The target is Single Cache domain 2-containing protein from the bacterium Rugamonas, and the sequence shown may be just one domain of it. The binder is a nanobody, a single antibody domain that meets its target mainly through three loops, CDR1, CDR2 and CDR3. Nothing here was tested at the bench: the structures are modelled, and every effect on binding is a computed prediction.

Target sequence: MATGRRSALRRLMLAAAALAPALPLSAAPATTADNGTAERTLALVRRAVAHLQQVGPQRAFADFSDPRGAFVDGTLYIAVNDAVSGVNLAHGLTPKVVGNSLLELQDSDGVFVIKKLIAVGNSPNHRGWIEYKWPHPLSHQWQRKRAYTERVGGVLVTSGYFP

Starting design: EVQLVESGGGLVQPGGSLRLSCAASGFTSGINFMAWFRQAPGKEREGVSGIIVIIGATYYADSVKGRFTISSDNAKNTVYLQMNSLRPEDTAVYYCARSSKLRLHIDNPEDFDYWGKGTLVTVSS

Here is the predicted structure of the unmutated complex.
């Protein structure tokens, strides 16, 4: 009874297959903010740490600072800071920050972002998550950012995403 | 020599708009915190808006949030203040200021090392 009446089911599946994929293109590849995820952030930091350990700081920091390089993924990037002074040593989106200290920078809530990263790097595990506000790369508005930082020798290797 | 030159001031009716420009020259590389201050007659100079140019972080006094927008054109070393929905109480001389320190607050004019000469904004019918 059901199977006999559902021989038209084949024709429905053929019609659906012919129609359904035609219009996903109208969803537009408009620039959608890729805010990242915790998993992608952690994976990126771990890949950066492995790279730093493999090729050394001079090569690694140059690679991290390439805005078109392998360590930029949408709004995800690598920043490297000296673990004591806070001086930026690499920055994937804004290479002009390199050589400058943001140690006294406060976010819109008064949080000292770089000091907070240094505190995590000095914690017993030398790694962890922090939250602060940061300008979104596309909107330029202060938004909540979750960052993962890991201390490797004398530097902090950091990435973050916008929840 | 470090110089800040404001332009774009003038007379405008309430509800109108003006765009101020601050052309900066003579600065070396580094972090630049640029700000707009204003001073009405008989009042103390107050912070209006600020920007950390290299990272695009912006700050606004509560009295101008939603009406004023600060922006920068790094290639031209120029900072802009777009002022919309202007009110008579916005009447003041507007000053461009720069700090070479990582100052994130516009509350204290003493944190700023360099100042322009100012441009007058008058909001009046």

Residues are numbered sequentially along each chain. In the starting model, CDR2 does much of the work. The binder's Ile54 lies against the target's Lys96 and Val97, on a helix. Ile55 rests on Leu105, in a loop, and Trp134, on a strand. Ala57 sits against Trp142, and the backbone of Thr58 hydrogen-bonds to that same tryptophan. From CDR1, Ile31 covers the target's Asn100. From CDR3, the binder's Leu102 meets the target's Leu102, Leu104 meets Leu105, and His105 hydrogen-bonds to Gln106. The site is therefore largely greasy and aromatic, with polar groups around it.

Each variant below is compared with the baseline, the best design so far. A variant becomes the new baseline only if it is predicted to bind better; otherwise its changes are dropped.

Is the variant with Ile54→Leu and Ile55→Ser affinity-enhancing, affinity-reducing or neutral toward the target?

Prediction: strongly affinity-reducing. In the baseline, Ile54 covers Lys96 and Val97 of the target, while Ile55 covers Leu105 and Trp134. The variant has no reliable modelled placement, so its new contacts can't be read. A likely factor is serine, which is small and polar where the target offers a greasy surface, though the two changes aren't separated.

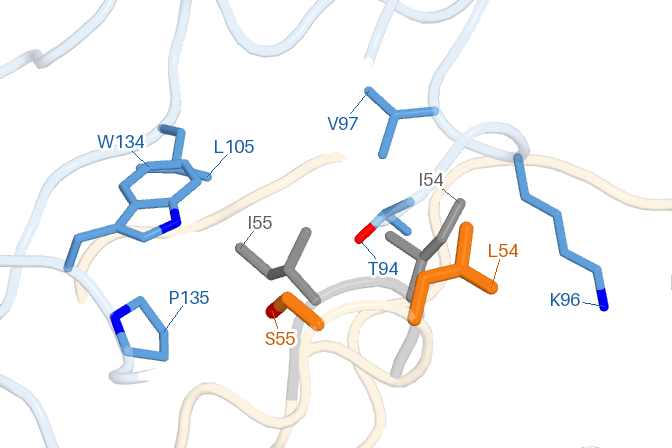
Close-up of Ile54→Leu and Ile55→Ser laid onto the earlier design's pose, with old side chains gray, new ones orange and target residues, including Lys96, Val97, Leu105 and Trp134, blue. The close-ups each come from a single predicted structure, whose polar contacts are dashed; only those that persist from model to model count as bonds in the text.

Is binding preserved, improved or reduced following Ile52→Val, Ile54→Leu and Leu104→Asp?

Prediction: reduced. Ile52, in CDR2, makes only slight contact with the target's Leu105, whereas the binder's Leu104 rests firmly on it. Ile54 again covers Lys96 and Val97. No trustworthy pose emerges for the variant. Aspartate may be the main burden, since it sets a negative charge against a greasy leucine, but three changes arrive together.

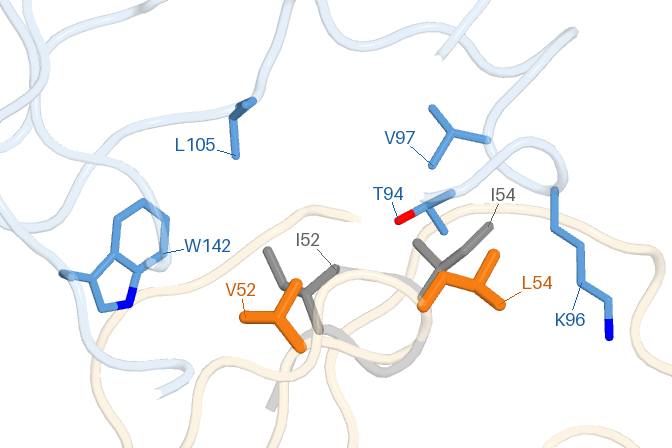
Close-up of Ile54→Leu and Ile52→Val, with the target's Lys96, Val97, Leu105 and Trp142 among the residues drawn.

Suppose someone swapped in Ile52→Leu and Gly56→Arg. Would that be an upgrade for binding?

Prediction: yes, an upgrade, and both changes carry forward into a new baseline. Leu52 still makes only light contact, now with the target's Leu102 as well as Leu105. The clearer difference is at position 56 in CDR2: glycine only grazes Pro135 and His140, while arginine lies against His140. Arginine's long side chain plausibly supplies the reach that glycine lacks.

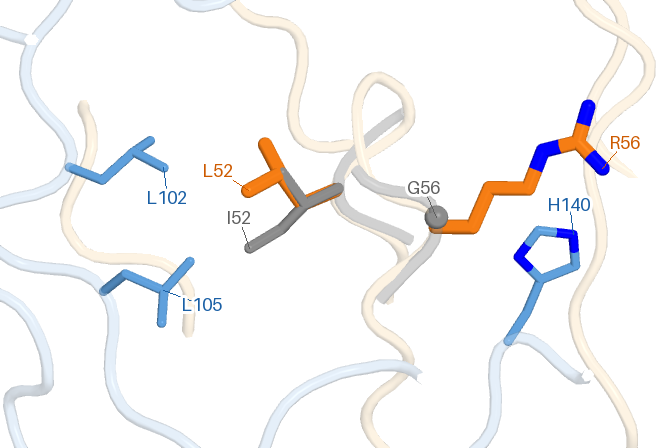
Close-up of Gly56→Arg and Ile52→Leu, with the target's Leu102, Leu105 and His140.

Weaker or stronger: the binder with Ile54→Met and Ile55→Leu?

Prediction: weaker. In the current baseline, Ile54 touches Thr94, Lys96 and Val97 of the target, and Ile55 touches Trp134. Met54 keeps Lys96 and Val97 but loses Thr94; Leu55 keeps Trp134 and picks up Thr94. With the contacts so nearly conserved, they don't explain the predicted loss.

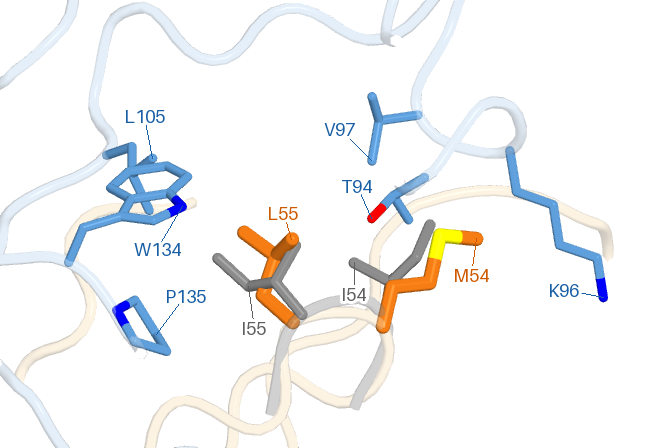
Close-up of Ile55→Leu and Ile54→Met, with the target's Thr94, Lys96, Val97 and Trp134 among the residues drawn.

How would the variant with Ile54→Val and Ile55→Thr be classed: affinity-enhancing, affinity-reducing or neutral?

Prediction: affinity-reducing, by a wide margin. The baseline's Ile54 spans Thr94, Lys96 and Val97 of the target, and Ile55 rests on Trp134. The variant gives no dependable pose, so the replacements' contacts are unknown. Both new side chains are smaller and threonine is also more polar, which probably leaves less greasy surface for the target.

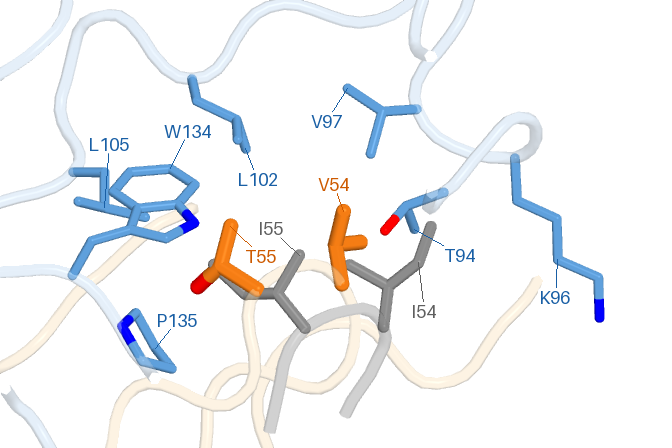
Close-up of Ile54→Val and Ile55→Thr laid onto the earlier design's pose, with the target's Thr94, Lys96, Val97 and Trp134 among the residues drawn.

Is binding preserved, improved or reduced following Leu52→Ile, Thr58→Ala and Leu104→Phe?

Prediction: improved, so all three changes enter the baseline, and position 52 is isoleucine again. Ile52 still brushes the target's Leu105. Ala58 keeps the hydrogen bond to Trp142, because the binder's backbone makes it. The largest visible change is in CDR3: Leu104 touches only Leu105 of the target, while Phe104 also covers Leu102 and Glu104. Phenylalanine's larger, aromatic side chain probably helps, though the changes aren't tested singly.

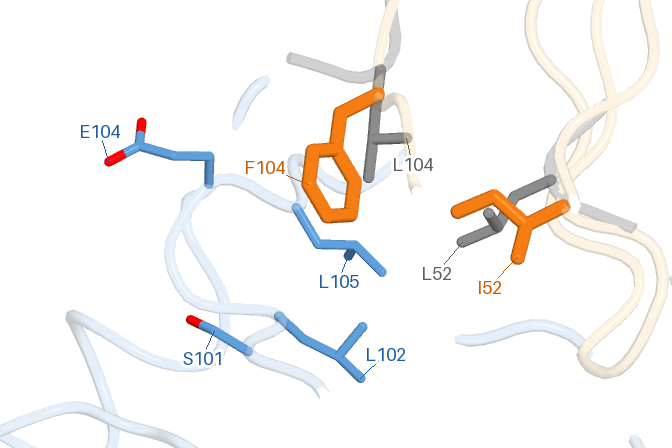
Close-up of Leu104→Phe and Leu52→Ile, with the target's Ser101, Leu102, Glu104 and Leu105.

Suppose someone swapped in Ile54→Leu and Phe104→Leu. Would that be an upgrade?

Prediction: no, a large downgrade. Leu54 holds on to Lys96 but gives up Thr94 and Val97 of the target. Leu104 keeps Leu105 and gains Gln106, yet loses the target's Leu102 and Glu104. The smaller side chain at 104 probably covers less of the loop; how much each change costs is unresolved.

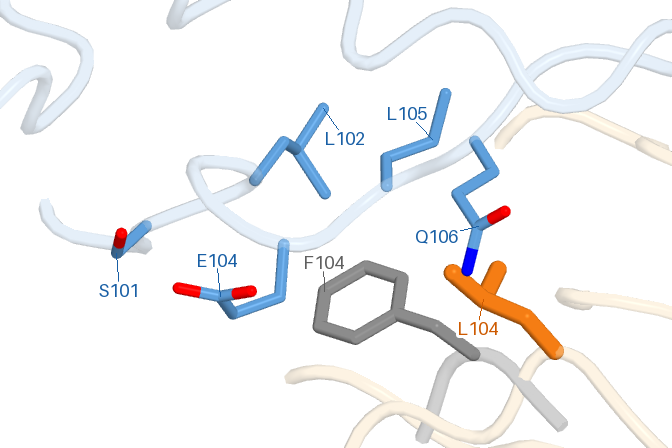
Close-up of Phe104→Leu, with the target's Leu102, Glu104, Leu105 and Gln106 among the residues drawn.

Weaker or stronger: the binder with Ile55→Leu and Arg56→Gly?

Prediction: weaker. In the baseline, Ile55 covers Thr94 and Trp134 of the target, and Arg56 covers His140. Leu55 stays on Thr94 but trades Trp134 for Leu102, and Gly56 only grazes His140. Ile31 gains Val97, without a predicted net benefit. The lost reach of arginine is a plausible contributor, but leucine came with it.

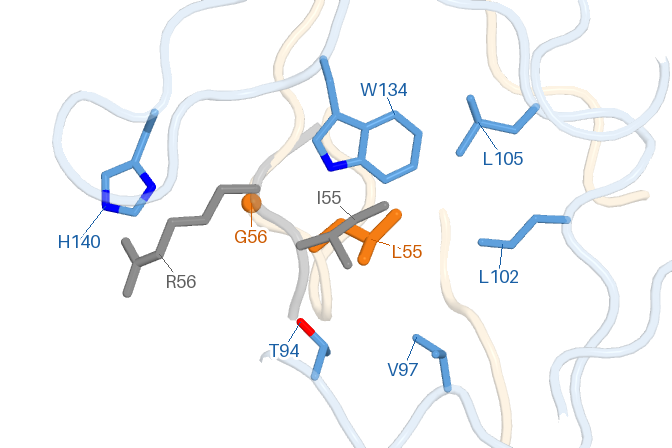
Close-up of Ile55→Leu and Arg56→Gly, with the target's Thr94, Leu102, Trp134 and His140 among the residues drawn.

Is the variant with Asn32→Asp, Arg56→Gly and Leu102→Gly affinity-enhancing, affinity-reducing or neutral?

Prediction: strongly affinity-reducing. Position 32, in CDR1, has no steady target contact before or after. Gly56 loses His140. The binder's Leu102 only lightly touches Asn100, Ser101 and Leu102 of the target; Gly102 instead forms a backbone-to-backbone hydrogen bond with Gln106. The whole pose shifts: Ile54 gains Asn100 but loses Thr94, Ile31 loses Asn100, and Phe104 loses the target's Leu102. One new hydrogen bond apparently doesn't offset those losses.

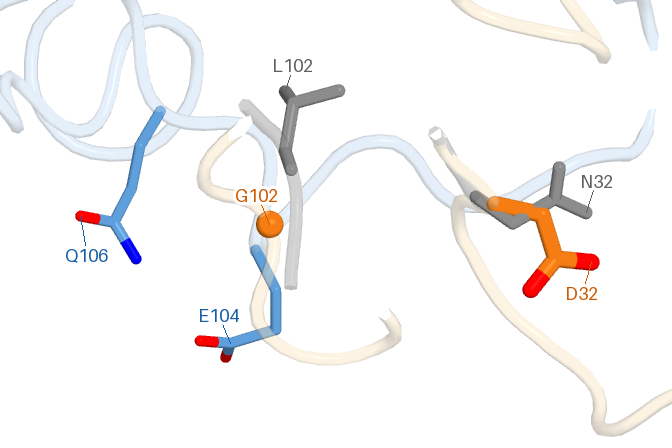
Close-up of Leu102→Gly and Asn32→Asp, the old binder laid onto the new pose, with the target's Glu104 and Gln106.

Is binding preserved, improved or reduced following Arg56→Gly and Leu102→Gly, with Asn32 left alone?

Prediction: greatly reduced, so the aspartate isn't needed for a large loss. Gly56 again misses His140, and Gly102 again bonds through its backbone to the backbone of Gln106. The pose shifts here too. Ala57 moves from Trp142 to Pro135, Tyr60 reaches His140, and Phe104 reaches Trp142, but Ile54 loses Thr94 and Ala58 loses its backbone hydrogen bond to Trp142. Two glycines remove a good deal of side chain, which may loosen the baseline's arrangement.

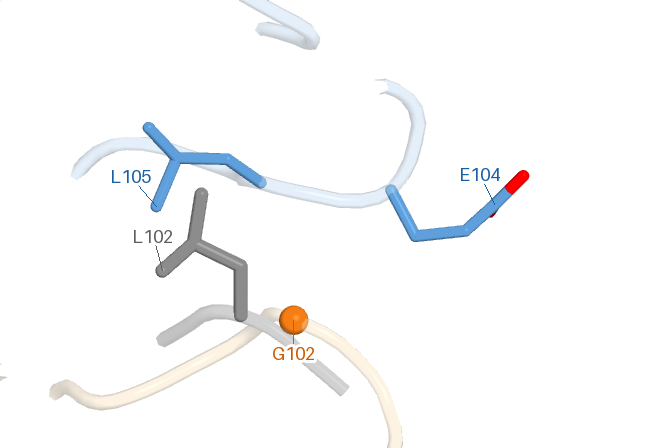
Close-up of Leu102→Gly, the old binder laid onto the new pose, with the target's Glu104 and Leu105.

Suppose someone swapped in Ile55→Leu, Arg56→Gly and Phe104→Val. Would that be an upgrade?

Prediction: no, a large downgrade. Leu55 leaves Thr94 and Trp134 for Val97, Gly56 loses His140, and Val104 only skims Gln106 where Phe104 covered Leu102, Glu104 and Leu105 of the target. Ile54 also loses Thr94, while the binder's Leu102 gains Glu104. Valine is probably too small to replace phenylalanine's coverage, though the other changes may share the cost.

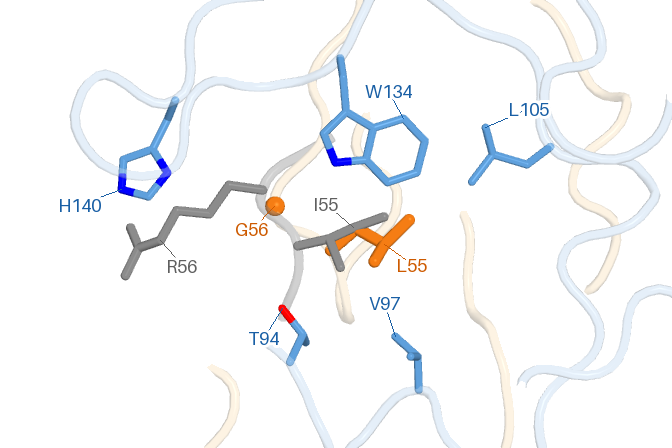
Close-up of Ile55→Leu and Arg56→Gly, with the target's Thr94, Val97, Trp134 and His140 among the residues drawn.

Weaker or stronger: the binder with Ile54→Thr and Phe104→Ile?

Prediction: much weaker. Thr54 only lightly touches Thr94 and Val97 and loses Lys96. Ile104 moves to Gln106, giving up Leu102, Glu104 and Leu105 of the target. New contacts from Ile31 to Val97 and from the binder's Leu102 to the target's Leu102 don't rescue the prediction. Both replacements are smaller, a likely reason for the thinner coverage.

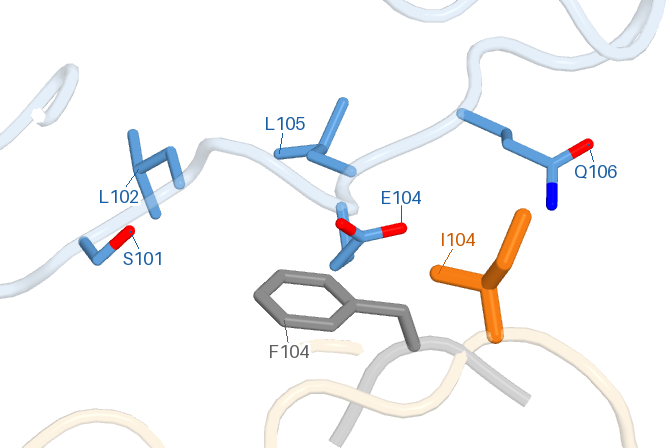
Close-up of Phe104→Ile, with the target's Leu102, Glu104, Leu105 and Gln106 among the residues drawn.

Where does the variant with Ile55→Tyr, Arg56→Leu and Tyr59→Trp fall: affinity-enhancing, affinity-reducing or neutral?

Prediction: strongly affinity-reducing. Tyr55 keeps Thr94 and Trp134 and adds Val97, and Leu56 keeps His140. At position 59, however, the tyrosine side chain hydrogen-bonds to the backbone of Gln106 and lies on Trp142; tryptophan only grazes Ser108 and Trp142. Phe104 loses all three of its target contacts, although Ala57 gains Pro135 and the binder's Leu102 gains the target's Leu102. The bulkier side chains at 55 and 59 may disturb their surroundings, but no single change can be blamed.

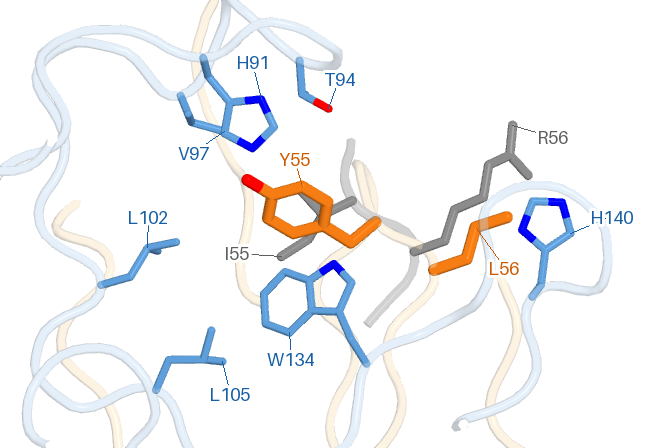
Close-up of Ile55→Tyr and Arg56→Leu, with the target's Thr94, Val97, Trp134 and His140 among the residues drawn.

Is binding preserved, improved or reduced following Ile31→Leu, Arg56→Pro and Phe104→Leu?

Prediction: greatly reduced. Leu31 still covers Asn100, and Pro56 still covers His140. Leu104, by contrast, leaves Leu102, Glu104 and Leu105 of the target for Trp142, and Ile54 loses Thr94. The smaller, non-aromatic side chain at 104 is a plausible contributor, though arginine's charge is lost as well.

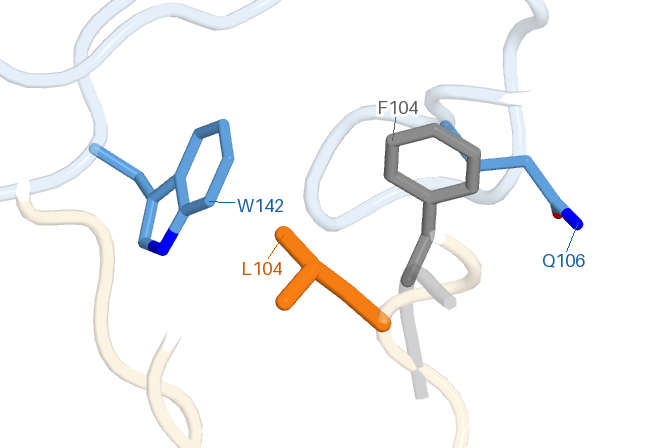
Close-up of Phe104→Leu, the old binder laid onto the new pose, with the target's Gln106 and Trp142.

Suppose someone swapped in Ile55→Thr and Tyr59→Phe. Would that be an upgrade?

Prediction: no, a large downgrade. The baseline has Ile55 on Thr94 and Trp134, and Tyr59 on Trp142 with its side-chain hydrogen bond to the backbone of Gln106. The variant's pose is too uncertain to read. Phenylalanine has no hydroxyl with which to make that bond, which may matter, but the more polar threonine could cost binding too.

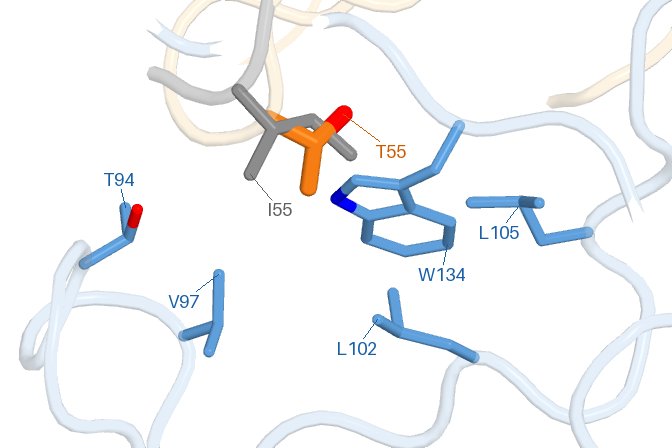
Close-up of Ile55→Thr laid onto the earlier design's pose, with the target's Thr94, Leu105 and Trp134 among the residues drawn.

Weaker or stronger: the binder with Ile54→Phe and Phe104→Leu?

Prediction: much weaker. Phe54 touches only Lys96, losing Thr94 and Val97 despite its greater size. Leu104 keeps Leu105 but drops Leu102 and Glu104 of the target, while the binder's Leu102 gains the target's Leu102. A larger ring at 54 seems to fit less well than isoleucine, though the loss at 104 clouds the comparison.

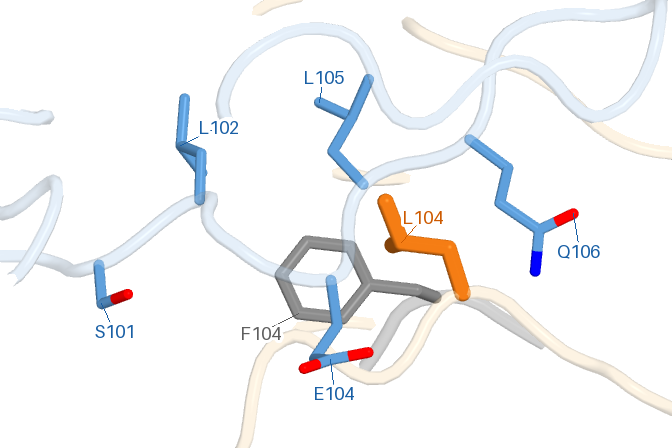
Close-up of Phe104→Leu, with the target's Leu102, Glu104, Leu105 and Gln106 among the residues drawn.

Is the variant with Ile31→Gln, Ile54→Gln and Arg56→Leu affinity-enhancing, affinity-reducing or neutral?

Prediction: strongly affinity-reducing. Gln31 loses its steady hold on Asn100, and Gln54 keeps Lys96 but loses Thr94 and Val97. Leu56 still covers His140. The likeliest reason is that two polar glutamines replace greasy side chains, although arginine's charge disappears at the same time.

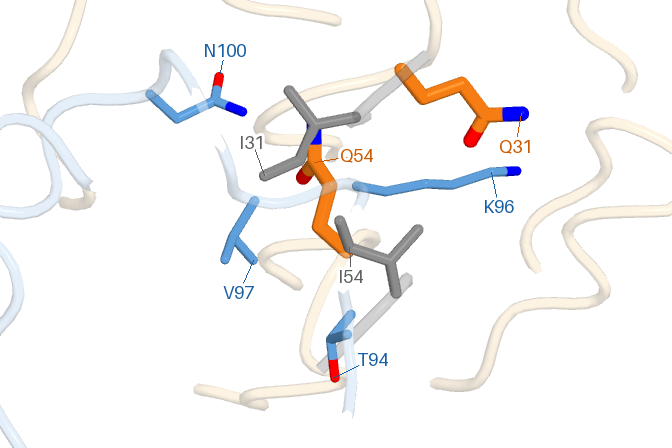
Close-up of Ile54→Gln and Ile31→Gln, with the target's Thr94, Lys96, Val97 and Asn100.

Is binding preserved, improved or reduced following Ile55→Leu and Leu102→Gly?

Prediction: improved, and both changes join the baseline. Leu55 keeps Trp134 and exchanges Thr94 for the target's Leu102. In CDR3, the binder's Leu102 makes only slight contact with Asn100, Ser101 and Leu102 of the target, and Gly102 just grazes Glu104. Removing a side chain that contributes little may cost little. Both changes also appear in weaker variants, so the gain belongs to this pairing, with Arg56 and Phe104 in place.

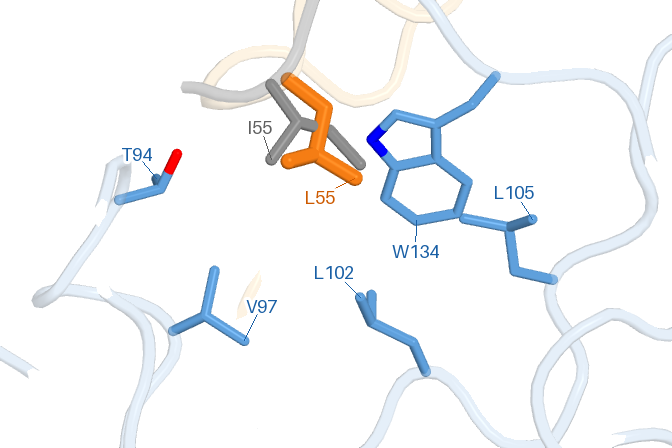
Close-up of Ile55→Leu, with the target's Thr94, Leu102, Leu105 and Trp134 among the residues drawn.

This is the best design overall, predicted to bind far better than the starting one. It differs from the start by Ile55→Leu, Gly56→Arg, Thr58→Ala, Leu102→Gly and Leu104→Phe.

Final design: EVQLVESGGGLVQPGGSLRLSCAASGFTSGINFMAWFRQAPGKEREGVSGIIVILRAAYYADSVKGRFTISSDNAKNTVYLQMNSLRPEDTAVYYCARSSKGRFHIDNPEDFDYWGKGTLVTVSS

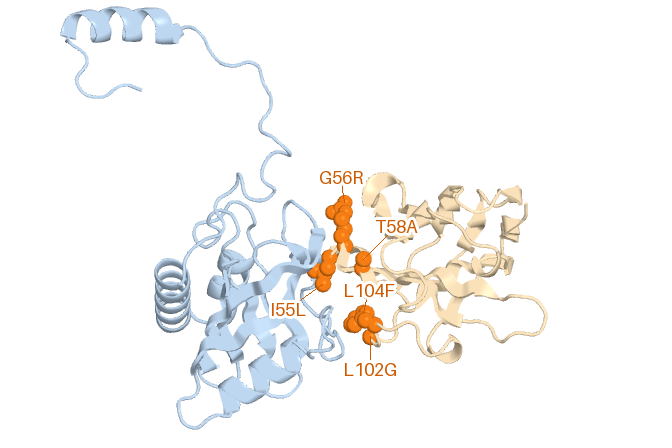
The whole final complex, with the target pale blue, the binder pale orange and the side chains that differ from the start shown as orange spheres.

What does this target want from a binder? The predictions favor a greasy CDR2 centered on positions 54 and 55. Isoleucine at 54 meets Thr94 and Val97 in the final model, and every variant that replaces it, whether with leucine, methionine, valine, threonine, phenylalanine or glutamine, is predicted to be weaker. Each carries other changes too, so the preference is consistent but not isolated. Position 55 wants a greasy side chain against Trp134. Leucine serves in the final design but fails in other combinations, while serine, threonine and tyrosine appear only in weaker variants.

At 56, arginine against His140 is favored. Glycine, leucine and proline all accompany predicted losses, even though leucine and proline keep the His140 contact, so contact alone isn't the whole story. Tyrosine at 59 is worth keeping for its side-chain hydrogen bond to the backbone of Gln106 and its packing on Trp142; tryptophan and phenylalanine both occur in much weaker variants. At 58, alanine suffices, since the backbone makes the bond to Trp142.

In CDR3, position 104 favors phenylalanine, which covers the target's Leu102 and Leu105. Leucine, valine and isoleucine in its place all coincide with large predicted losses, and aspartate fared poorly in the earlier leucine background. Glycine at 102 is acceptable alongside Arg56, but not in the variants that lose that arginine. In CDR1, isoleucine at 31 covers Val97, Asn100 and Leu102 of the target, and glutamine there loses steady contact.

The predictions therefore favor keeping the greasy core, the arginine at its edge and the tyrosine's hydrogen bond, and avoiding polar or charged side chains in the core. Because most changes were tried in company, testing them one at a time would be the clearest way to sharpen these lessons.